# Side-chain variants of a nanobody against a DUF6883 domain-containing protein

The starting design was a nanobody (VHH) whose three complementarity-determining regions (CDRs) lay across the strands and neighbouring helices of a DUF6883 domain-containing protein from Pseudomonadota. All structures and binding changes described here are computational predictions, not observations.

Target sequence: MMPLQAVGMGHRPSAIYLPECDRLHIERAKIVDYLLSDGNGRGKAGFFRRLGFHSDRWEELADALRHQASSNPVCSQFDSPYGTRYVVEGSLLSPDGRWPPARIATVWLLESATSQRPRLITAFPA

Starting nanobody, numbered sequentially: QLQLVESGGGLVQAGGSMRLSCAASGTISDYIMGWHRQAPGKQRELVAKILFDYTWYDDSVKGRFTISRDNTKNTVYLQMNSLKVEDTAVYYCAAEDDSPGVAQYWGQGTQVTVSS

Computed backbone of the complex, before any changes:
Amino acid sequence: MMPLQAVGMGHRPSAIYLPECDRLHIERAKIVDYLLSDGNGRGKAGFFRRLGFHSDRWEELADALRHQASSNPVCSQFDSPYGTRYVVEGSLLSPDGRWPPARIATVWLLESATSQRPRLITAFPA
Amino acid sequence: QLQLVESGGGLVQAGGSMRLSCAASGTISDYIMGWHRQAPGKQRELVAKILFDYTWYDDSVKGRFTISRDNTKNTVYLQMNSLKVEDTAVYYCAAEDDSPGVAQYWGQGTQVTVSS
């Protein structure tokens, strides 16, 4: 049975999408202290900064990540003691306006007992 | 605090193969595991990463290197085939956890030297 979330929002009927994809949760610390943090060296922060994302406007990256995750099907799904993890690959719209858009993978956790909103775990170039 | 120890590096002839291992001090099943390398005079670069069954490879190693993990042994591997002199570098294992406040953990590195 196909999940019903986001059906009719441009989604493909045969594909599986994140549950509650209109309520995706992204902690500010995940953006500012992880994805855009200089403490991570040249990895993820450099990638996102070259796309035009900045920590003082962290909501721009959060919104872009939510759009990426809600607009693309789940490509991998794993159960864990903490809940279900979903991987979504797709284009990330970015402030530098580049074409074609960079492709990324985003990873989300839907906790098994207490949360009805997937929470961003990480994102990286794909 | 997760500790990572790389092993398996050394000297290998061009065209040869080598497997690197990264032993972790704890459970790695929920981490994004990766290999990075730093060649003499160059910046450190991401080589491969793995999360569950999802893998990613830098174009320079795609088709030659394979990342894998054994969660029961808390170990990540990098199988390197068809090695070239330009693969010479110190290889580092890295782990990214999914906790708020995010930490990256790094090993101390293992030298890989490819001779022609």
């Amino acid at each position: 049975m196909m999940p019903l979330q986001a059906v009719g929002m441009g989604h493909r009927p045969s594909a599986i999408y994140l549950p509650e994809c209109d309520r995706l949760h992204i902690e500010r610390a995940k953006i500012v202290d992880y994805l855009l943090s200089d403490g991570n060296g040249r990895g993820k922060a450099g990638f996102f900064r070259r796309l035009g994302f900045h920590s003082d406007r962290w909501e721009e990256l959060a919104d872009a990540l939510r759009h990426q995750a809600s607009s693309n099907p789940v490509c991998s799904q794993f159960d864990s003691p903490y809940g279900t993890r979903y991987v979504v690959e797709g284009s990330l719209l970015s402030p530098d306006g580049r074409w074609p858009p960079a492709r990324i993978a985003t990873v989300w956790l839907l906790e098994s007992a207490t949360s009805q909103r997937p929470r961003l775990i990480t994102a990286f170039p794909a | 605090q997760l500790q990572l120890v790389e092993s398996g590096g050394g000297l290998v002839q061009a065209g040869g193969s080598m497997r690197l291992s990264c032993a972790a001090s704890g459970t790695i099943s929920d981490y994004i595991m990766g290999w990075h390398r730093q060649a003499p005079g160059k910046q450190r670069e991401l080589v491969a990463k793995i999360l569950f069954d999802y893998t990613w490879y830098d174009d320079s190693v795609k088709g030659r290197f394979t990342i894998s993990r054994d969660n029961t042994k808390n170990t990540v591997y990098l199988q390197m085939n068809s090695l070239k002199v330009e693969d010479t570098a110190v290889y580092y294992c890295a782990a990214e956890d999914d906790s708020p406040g995010v930490a990256q953990y790094w090993g101390q590195g293992t030298q890989v030297t490819v001779s022609s």

In CDR1, Asp30 formed a salt bridge with target Arg85, and Ile32 rested on target Thr122. CDR2 covered the largely hydrophobic strands and C-terminus, placing Leu51, Phe52, Tyr54 and Trp56 against target Val107, Phe78, Phe124 and Pro125, respectively. In CDR3, Glu96 and Asp98 paired with target Lys44 and Arg85. Binder Arg44 and Lys49 sat near like charges, target Arg42 and Lys44.

Each trial mutated the working design, meaning the best nanobody so far, and was compared with it.

## 1. D30G and Y54G

Together, D30G in CDR1 and Y54G in CDR2 were predicted to weaken binding. Glycines removed the side chains that had paired with target Arg85 and covered target Glu89, Ala105 and Phe124. No reliable pose emerged, and either loss could have been responsible.

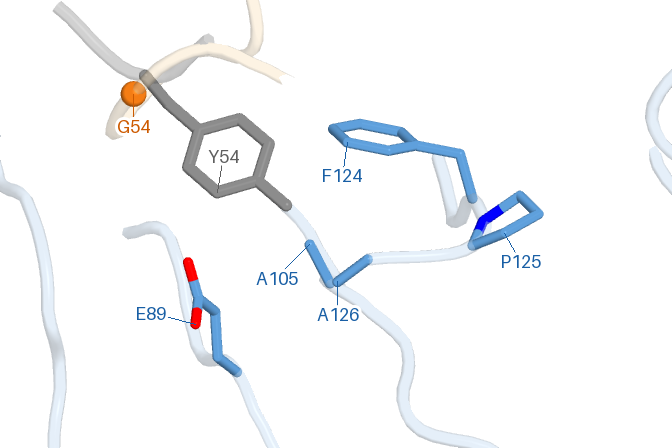
Y54G overlaid on the earlier pose, with the old side chain gray, the new residue orange and target Glu89, Ala105 and Phe124 blue. Dashes in these pictures mark polar contacts in a single prediction; only those that persist from model to model count as bonds in the text.

## 2. D53S

The CDR2 mutation D53S was expected to give a weaker binder. Asp53 had only grazed target Ser76 and Phe78, and the variant could not be placed reliably, so the contacts did not explain the result.

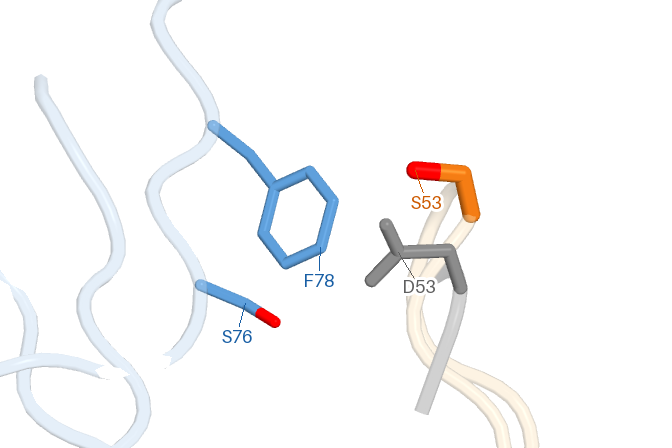
D53S beside target Ser76 and Phe78.

## 3. I32D and W56Y

With I32D and W56Y, the nanobody was predicted to bind more weakly. Aspartate put a charge where Ile32 had packed against target Thr122, while tyrosine offered target Pro125 and Ala126 a smaller ring. Burying that charge may have been costly, but the pose was uncertain and neither mutation was tested alone.

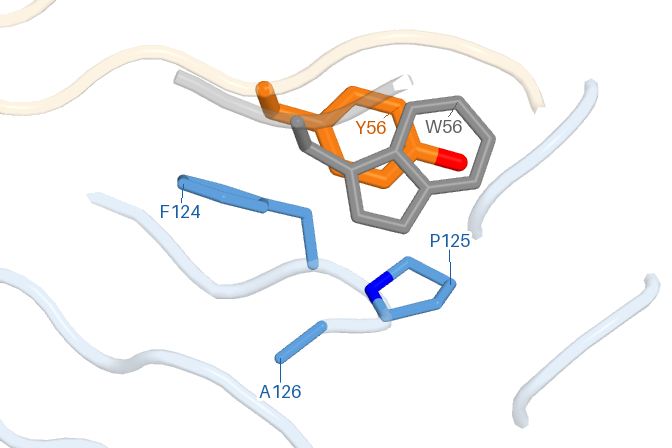
W56Y beside target Phe124, Pro125 and Ala126.

## 4. Y54L

Y54L made the nanobody less likely to bind, by the model. Although the new pose was unresolved, branched leucine probably could not reproduce the flat ring's packing against target Glu89, Ala105 and Phe124.

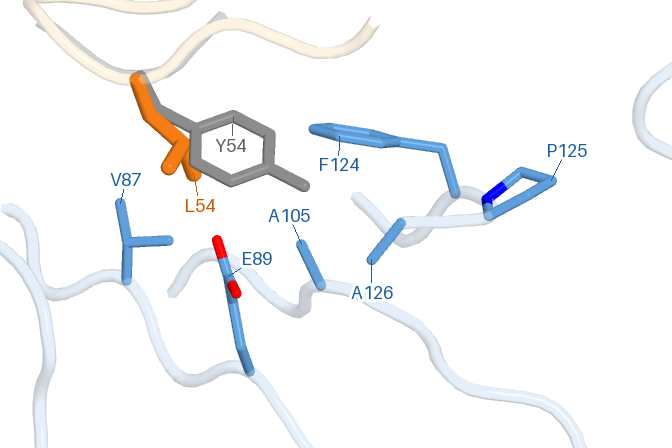
Y54L with target Val87, Glu89, Ala105 and Phe124.

## 5. E96V and P100Y

The CDR3 pair E96V and P100Y was predicted to weaken binding. Valine could make neither Glu96's salt bridge to target Lys44 nor its hydrogen bond to target Tyr34, whereas Pro100 had merely brushed target Glu27. Losing the polar contacts was a plausible cause, but no dependable pose emerged, and replacing proline could also have altered the loop.

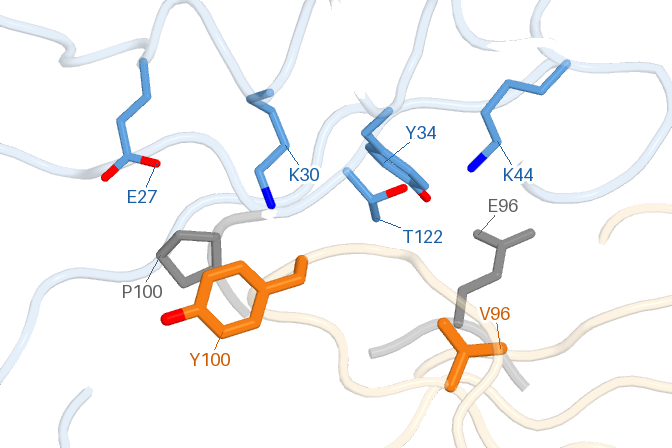
E96V and P100Y with target Glu27, Tyr34 and Lys44.

## 6. D53F

The D53F variant was predicted to bind more weakly. Its placement was uncertain, and Asp53's marginal contact with target Ser76 and Phe78 offered little explanation. Since small serine and bulky phenylalanine both fared worse, aspartate may have mattered for charge or loop shape.

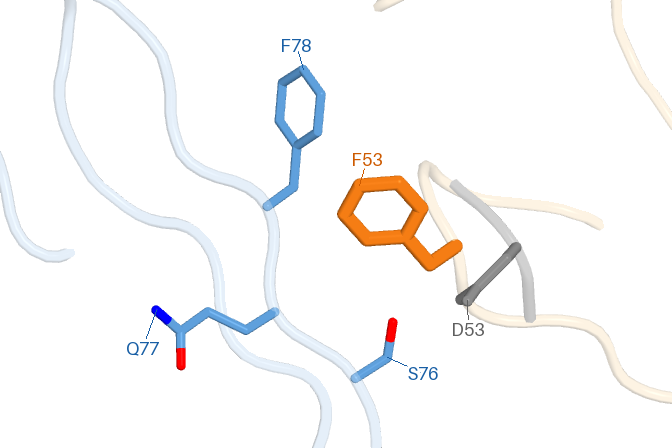
D53F near target Ser76, Gln77 and Phe78.

## 7. W56Q

W56Q left predicted binding about the same and was not kept. Glutamine's contacts could not be assigned, but tolerance of a polar amide suggested that tryptophan's packing against target Pro125 and Ala126 was dispensable.

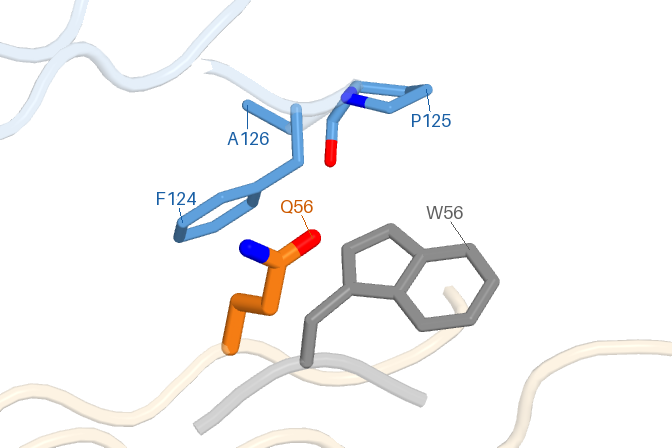
W56Q near target Phe124, Pro125 and Ala126.

## 8. F52L and E96D

Combining F52L with E96D was expected to yield a weaker binder. Leucine replaced the ring lying against target Phe78 and Arg85, and aspartate shortened the acid that had reached target Tyr34 and Lys44. Charge without reach may have been insufficient, although the pose was undetermined and the two effects were inseparable.

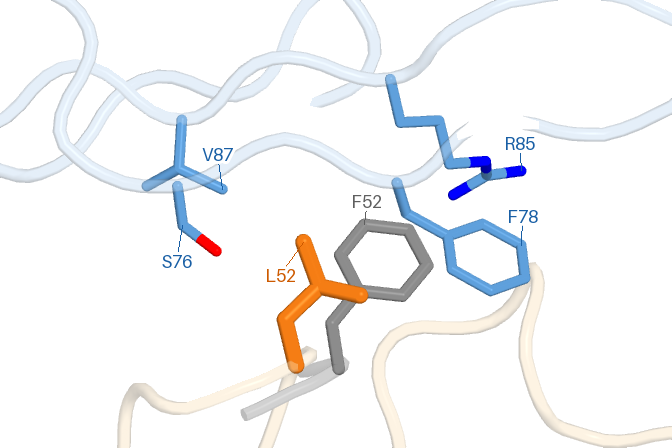
F52L with target Phe78, Arg85 and Val87.

## 9. F52G and W56N

The variant carrying F52G and W56N was predicted to bind more tightly and became the working design. Gly52 only skimmed target Phe78, giving up the ring's packing there and on Arg85. Asn56 lay against target Phe124 instead of Pro125 and Ala126, and binder Tyr54 gained contact with target Cys75. Shedding bulk may have let CDR2 settle onto the strands, though neither mutation could be credited alone.

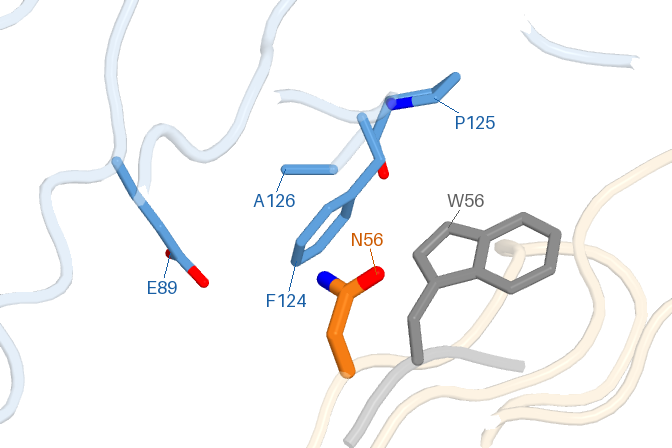
W56N with target Glu89, Phe124, Pro125 and Ala126.

## 10. G52Y and P100I

G52Y and P100I together made binding far less likely, by the model. Gly52 had lightly touched target Phe78, as Pro100 had target Glu27 and Arg119. Tyrosine may have crowded CDR2, or isoleucine reshaped CDR3, but there was no trustworthy pose to distinguish these possibilities.

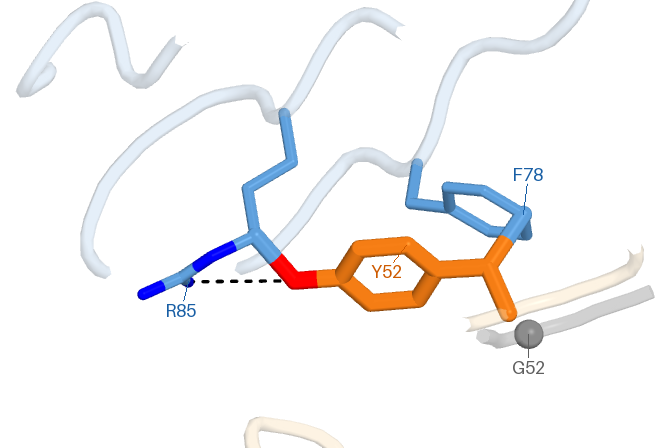
G52Y beside target Phe78 and Arg85.

## 11. Y54Q

Y54Q was predicted to weaken binding greatly. In the working design, Tyr54 nestled among target Cys75, Ser76, Val87, Glu89 and Phe124 and hydrogen-bonded to Glu89. Glutamine, which could not be placed reliably, can donate hydrogen bonds but presumably lacked the necessary packing surface.

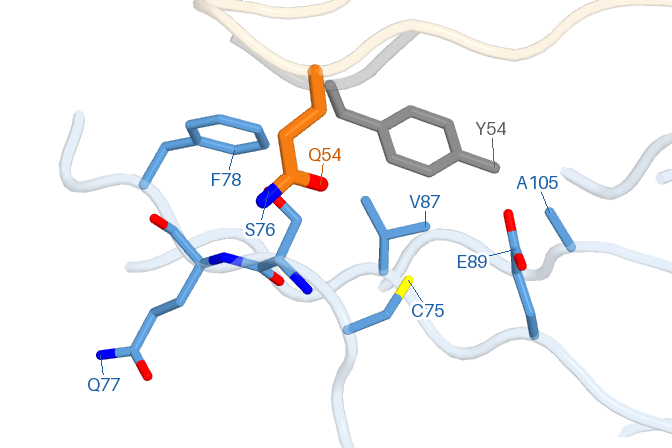
Y54Q overlaid on the earlier pose, with target Cys75, Ser76, Val87 and Glu89.

## 12. D98E

With D98E in CDR3, the nanobody was predicted to bind about as tightly, and the working design stood. Glutamate preserved the salt bridge to target Arg85, the backbone hydrogen bond to Arg119 and the contact with Ile121. Added packing against Arg85 brought no evident benefit, suggesting that either acid sufficed.

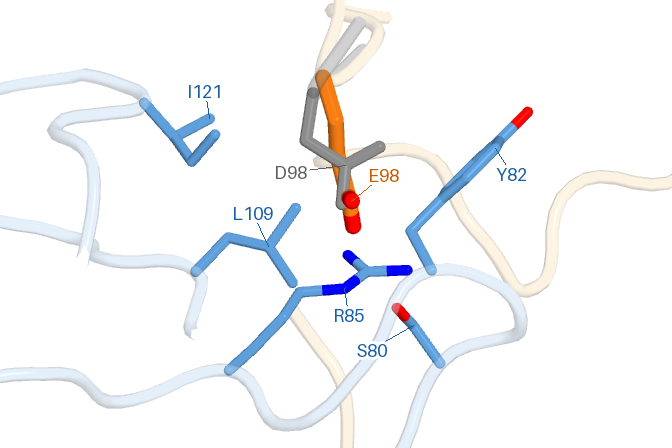
D98E with target Tyr82, Arg85 and Ile121.

## 13. Y54D

The Y54D variant was expected to be a much weaker binder. Aspartate removed the ring that had covered target Val87 and Phe124. No convincing pose was found, but in the previous one an acid would probably be partly buried and repelled by target Glu89.

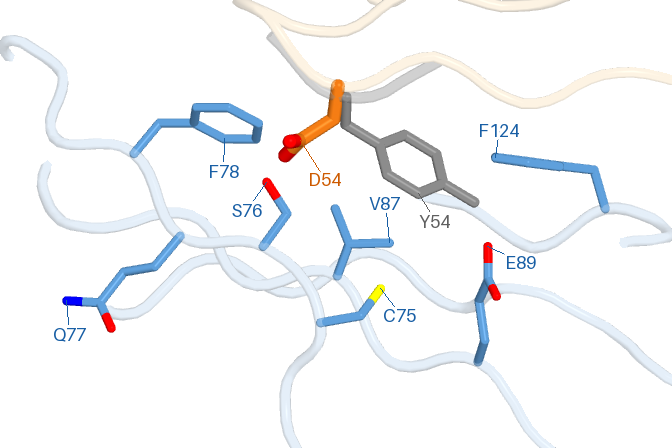
Y54D overlaid on the earlier pose, with target Val87, Glu89 and Phe124.

## 14. Y54F

Y54F was predicted to weaken binding. Phenylalanine kept tyrosine's packing partners and added target Ala105, but lost the hydrogen bond to target Glu89. The hydroxyl therefore appeared to contribute beyond the ring itself.

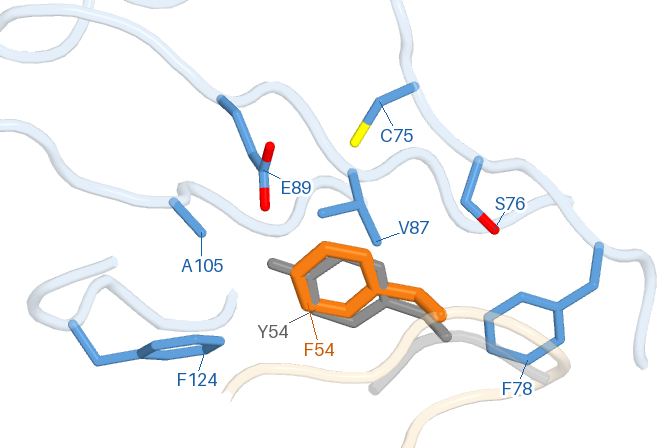
Y54F with target Val87, Glu89, Ala105 and Phe124.

## 15. Q104E

The CDR3 mutation Q104E was predicted to strengthen binding and was carried forward. Gln104 had made only glancing contact with target Tyr34, Asn40 and Arg42, whereas glutamate lay against Arg42 and formed a salt bridge. An acid plausibly suited this basic patch, which also faced the binder's own Arg44.

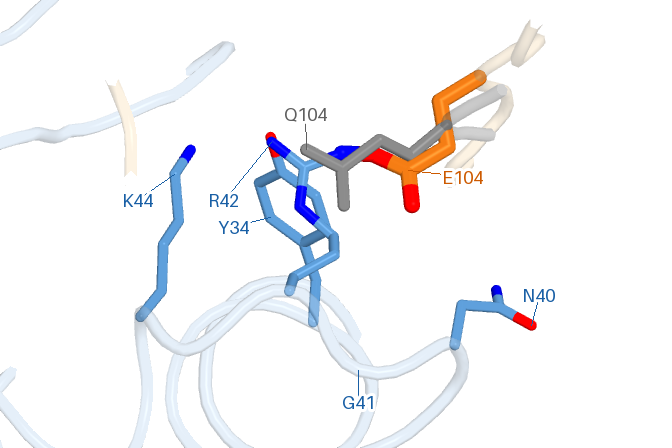
Q104E near target Tyr34, Asn40 and Arg42.

## 16. Y31L and E104L

With Y31L and E104L, the nanobody was predicted to bind more weakly. CDR1 position 31 had no persistent target contact before or after, while Leu104 lost the packing and salt bridge with target Arg42. That loss was the likelier cause, although an indirect effect of Y31L remained possible.

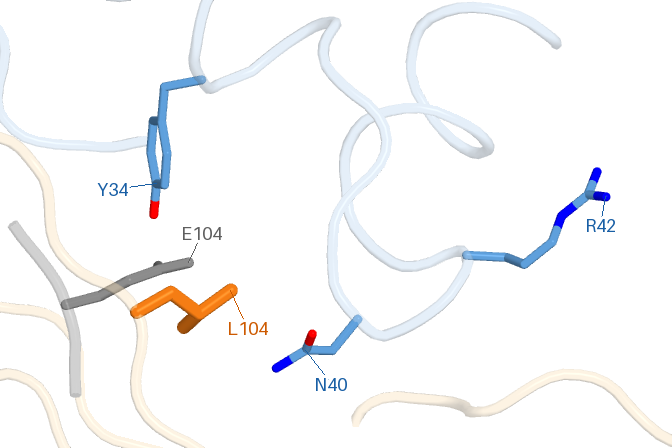
E104L near target Tyr34, Asn40 and Arg42.

## 17. L51I and S99D

L51I in CDR2 and S99D in CDR3 left predicted binding essentially unchanged and were not retained. Ile51 kept contact with target Phe78 but not Arg85. Ser99 had grazed target Arg119, whereas Asp99 sat near the like charge of target Glu27. Binder Glu96 also lost its salt bridge to target Lys44. These seemingly unfavourable changes did not explain the neutral outcome.

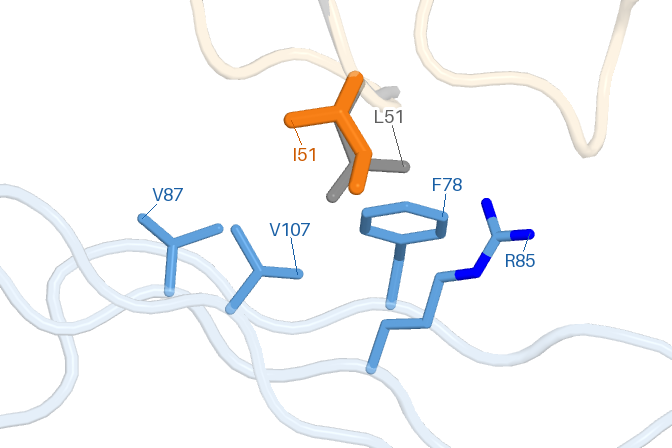
L51I with target Phe78, Arg85, Val87 and Val107.

## 18. A103Y

A103Y in CDR3 was expected to give a stronger binder and entered the working design. Alanine had made no lasting contact, but tyrosine lay against target helix residues Lys30, Asp33 and Tyr34. Binder Asp98 exchanged its salt bridge with target Arg85 for bridges to Lys30 and Arg119. Binder Glu96 gained packing against target Thr122, while binder Val102 lost its packing against target Tyr34. The gain probably reflected better coverage of the helix, perhaps aided by these rearrangements.

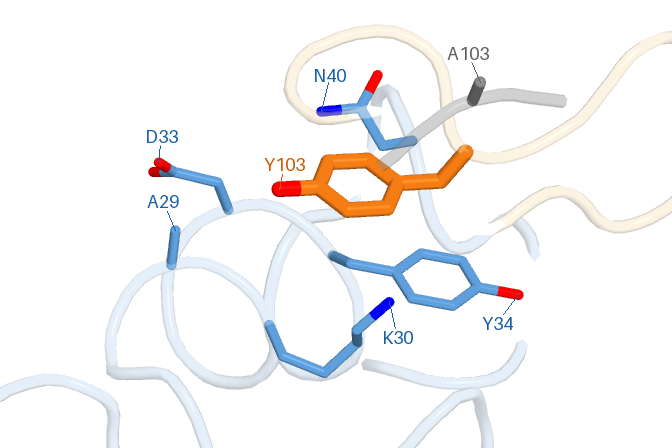
A103Y with target Lys30, Asp33 and Tyr34.

## The final design and the target's preferences

The best design carried F52G, W56N, A103Y and Q104E. It had a confidently modelled interface and was predicted to bind far more tightly than the starting design.

Final sequence: QLQLVESGGGLVQAGGSMRLSCAASGTISDYIMGWHRQAPGKQRELVAKILGDYTNYDDSVKGRFTISRDNTKNTVYLQMNSLKVEDTAVYYCAAEDDSPGVYEYWGQGTQVTVSS

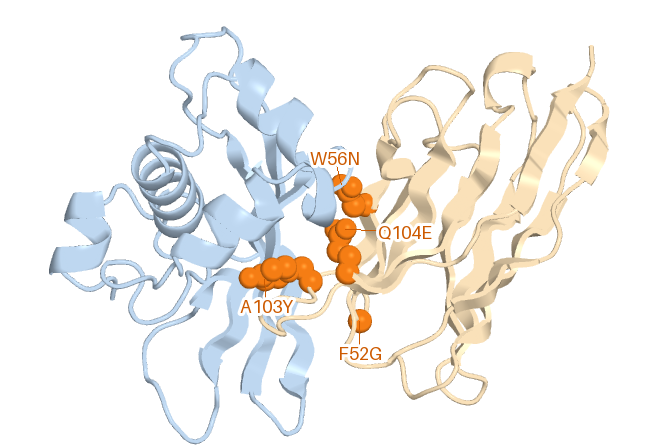
The final complex, with the target pale blue, the binder pale orange and side chains differing from the start as orange spheres.

On the target's strands, the predictions favoured tyrosine at binder position 54, with its ring against target Cys75, Ser76, Val87 and Phe124 and its hydroxyl bonded to Glu89. Nearby in CDR2, they favoured keeping Asp53 and pairing Gly52 with Asn56 instead of two aromatics.

Toward the helices, they favoured an aromatic Tyr103 and an acidic CDR3. In the final model, Glu96 paired with target Lys44, and Asp98 with target Lys30 and Arg119. Glutamate was also preferred at binder position 104, although it ended up hydrogen-bonded to target Tyr34, with framework Trp106 resting on target Arg42.

The predictions argued against replacing binder Tyr54, especially with glutamine or aspartate. More tentatively, because the evidence came from paired mutations, they disfavoured an acid at binder position 32, renewed bulk at 52, replacement of Pro100, a shorter or nonpolar residue at 96, and a nonpolar one at 104.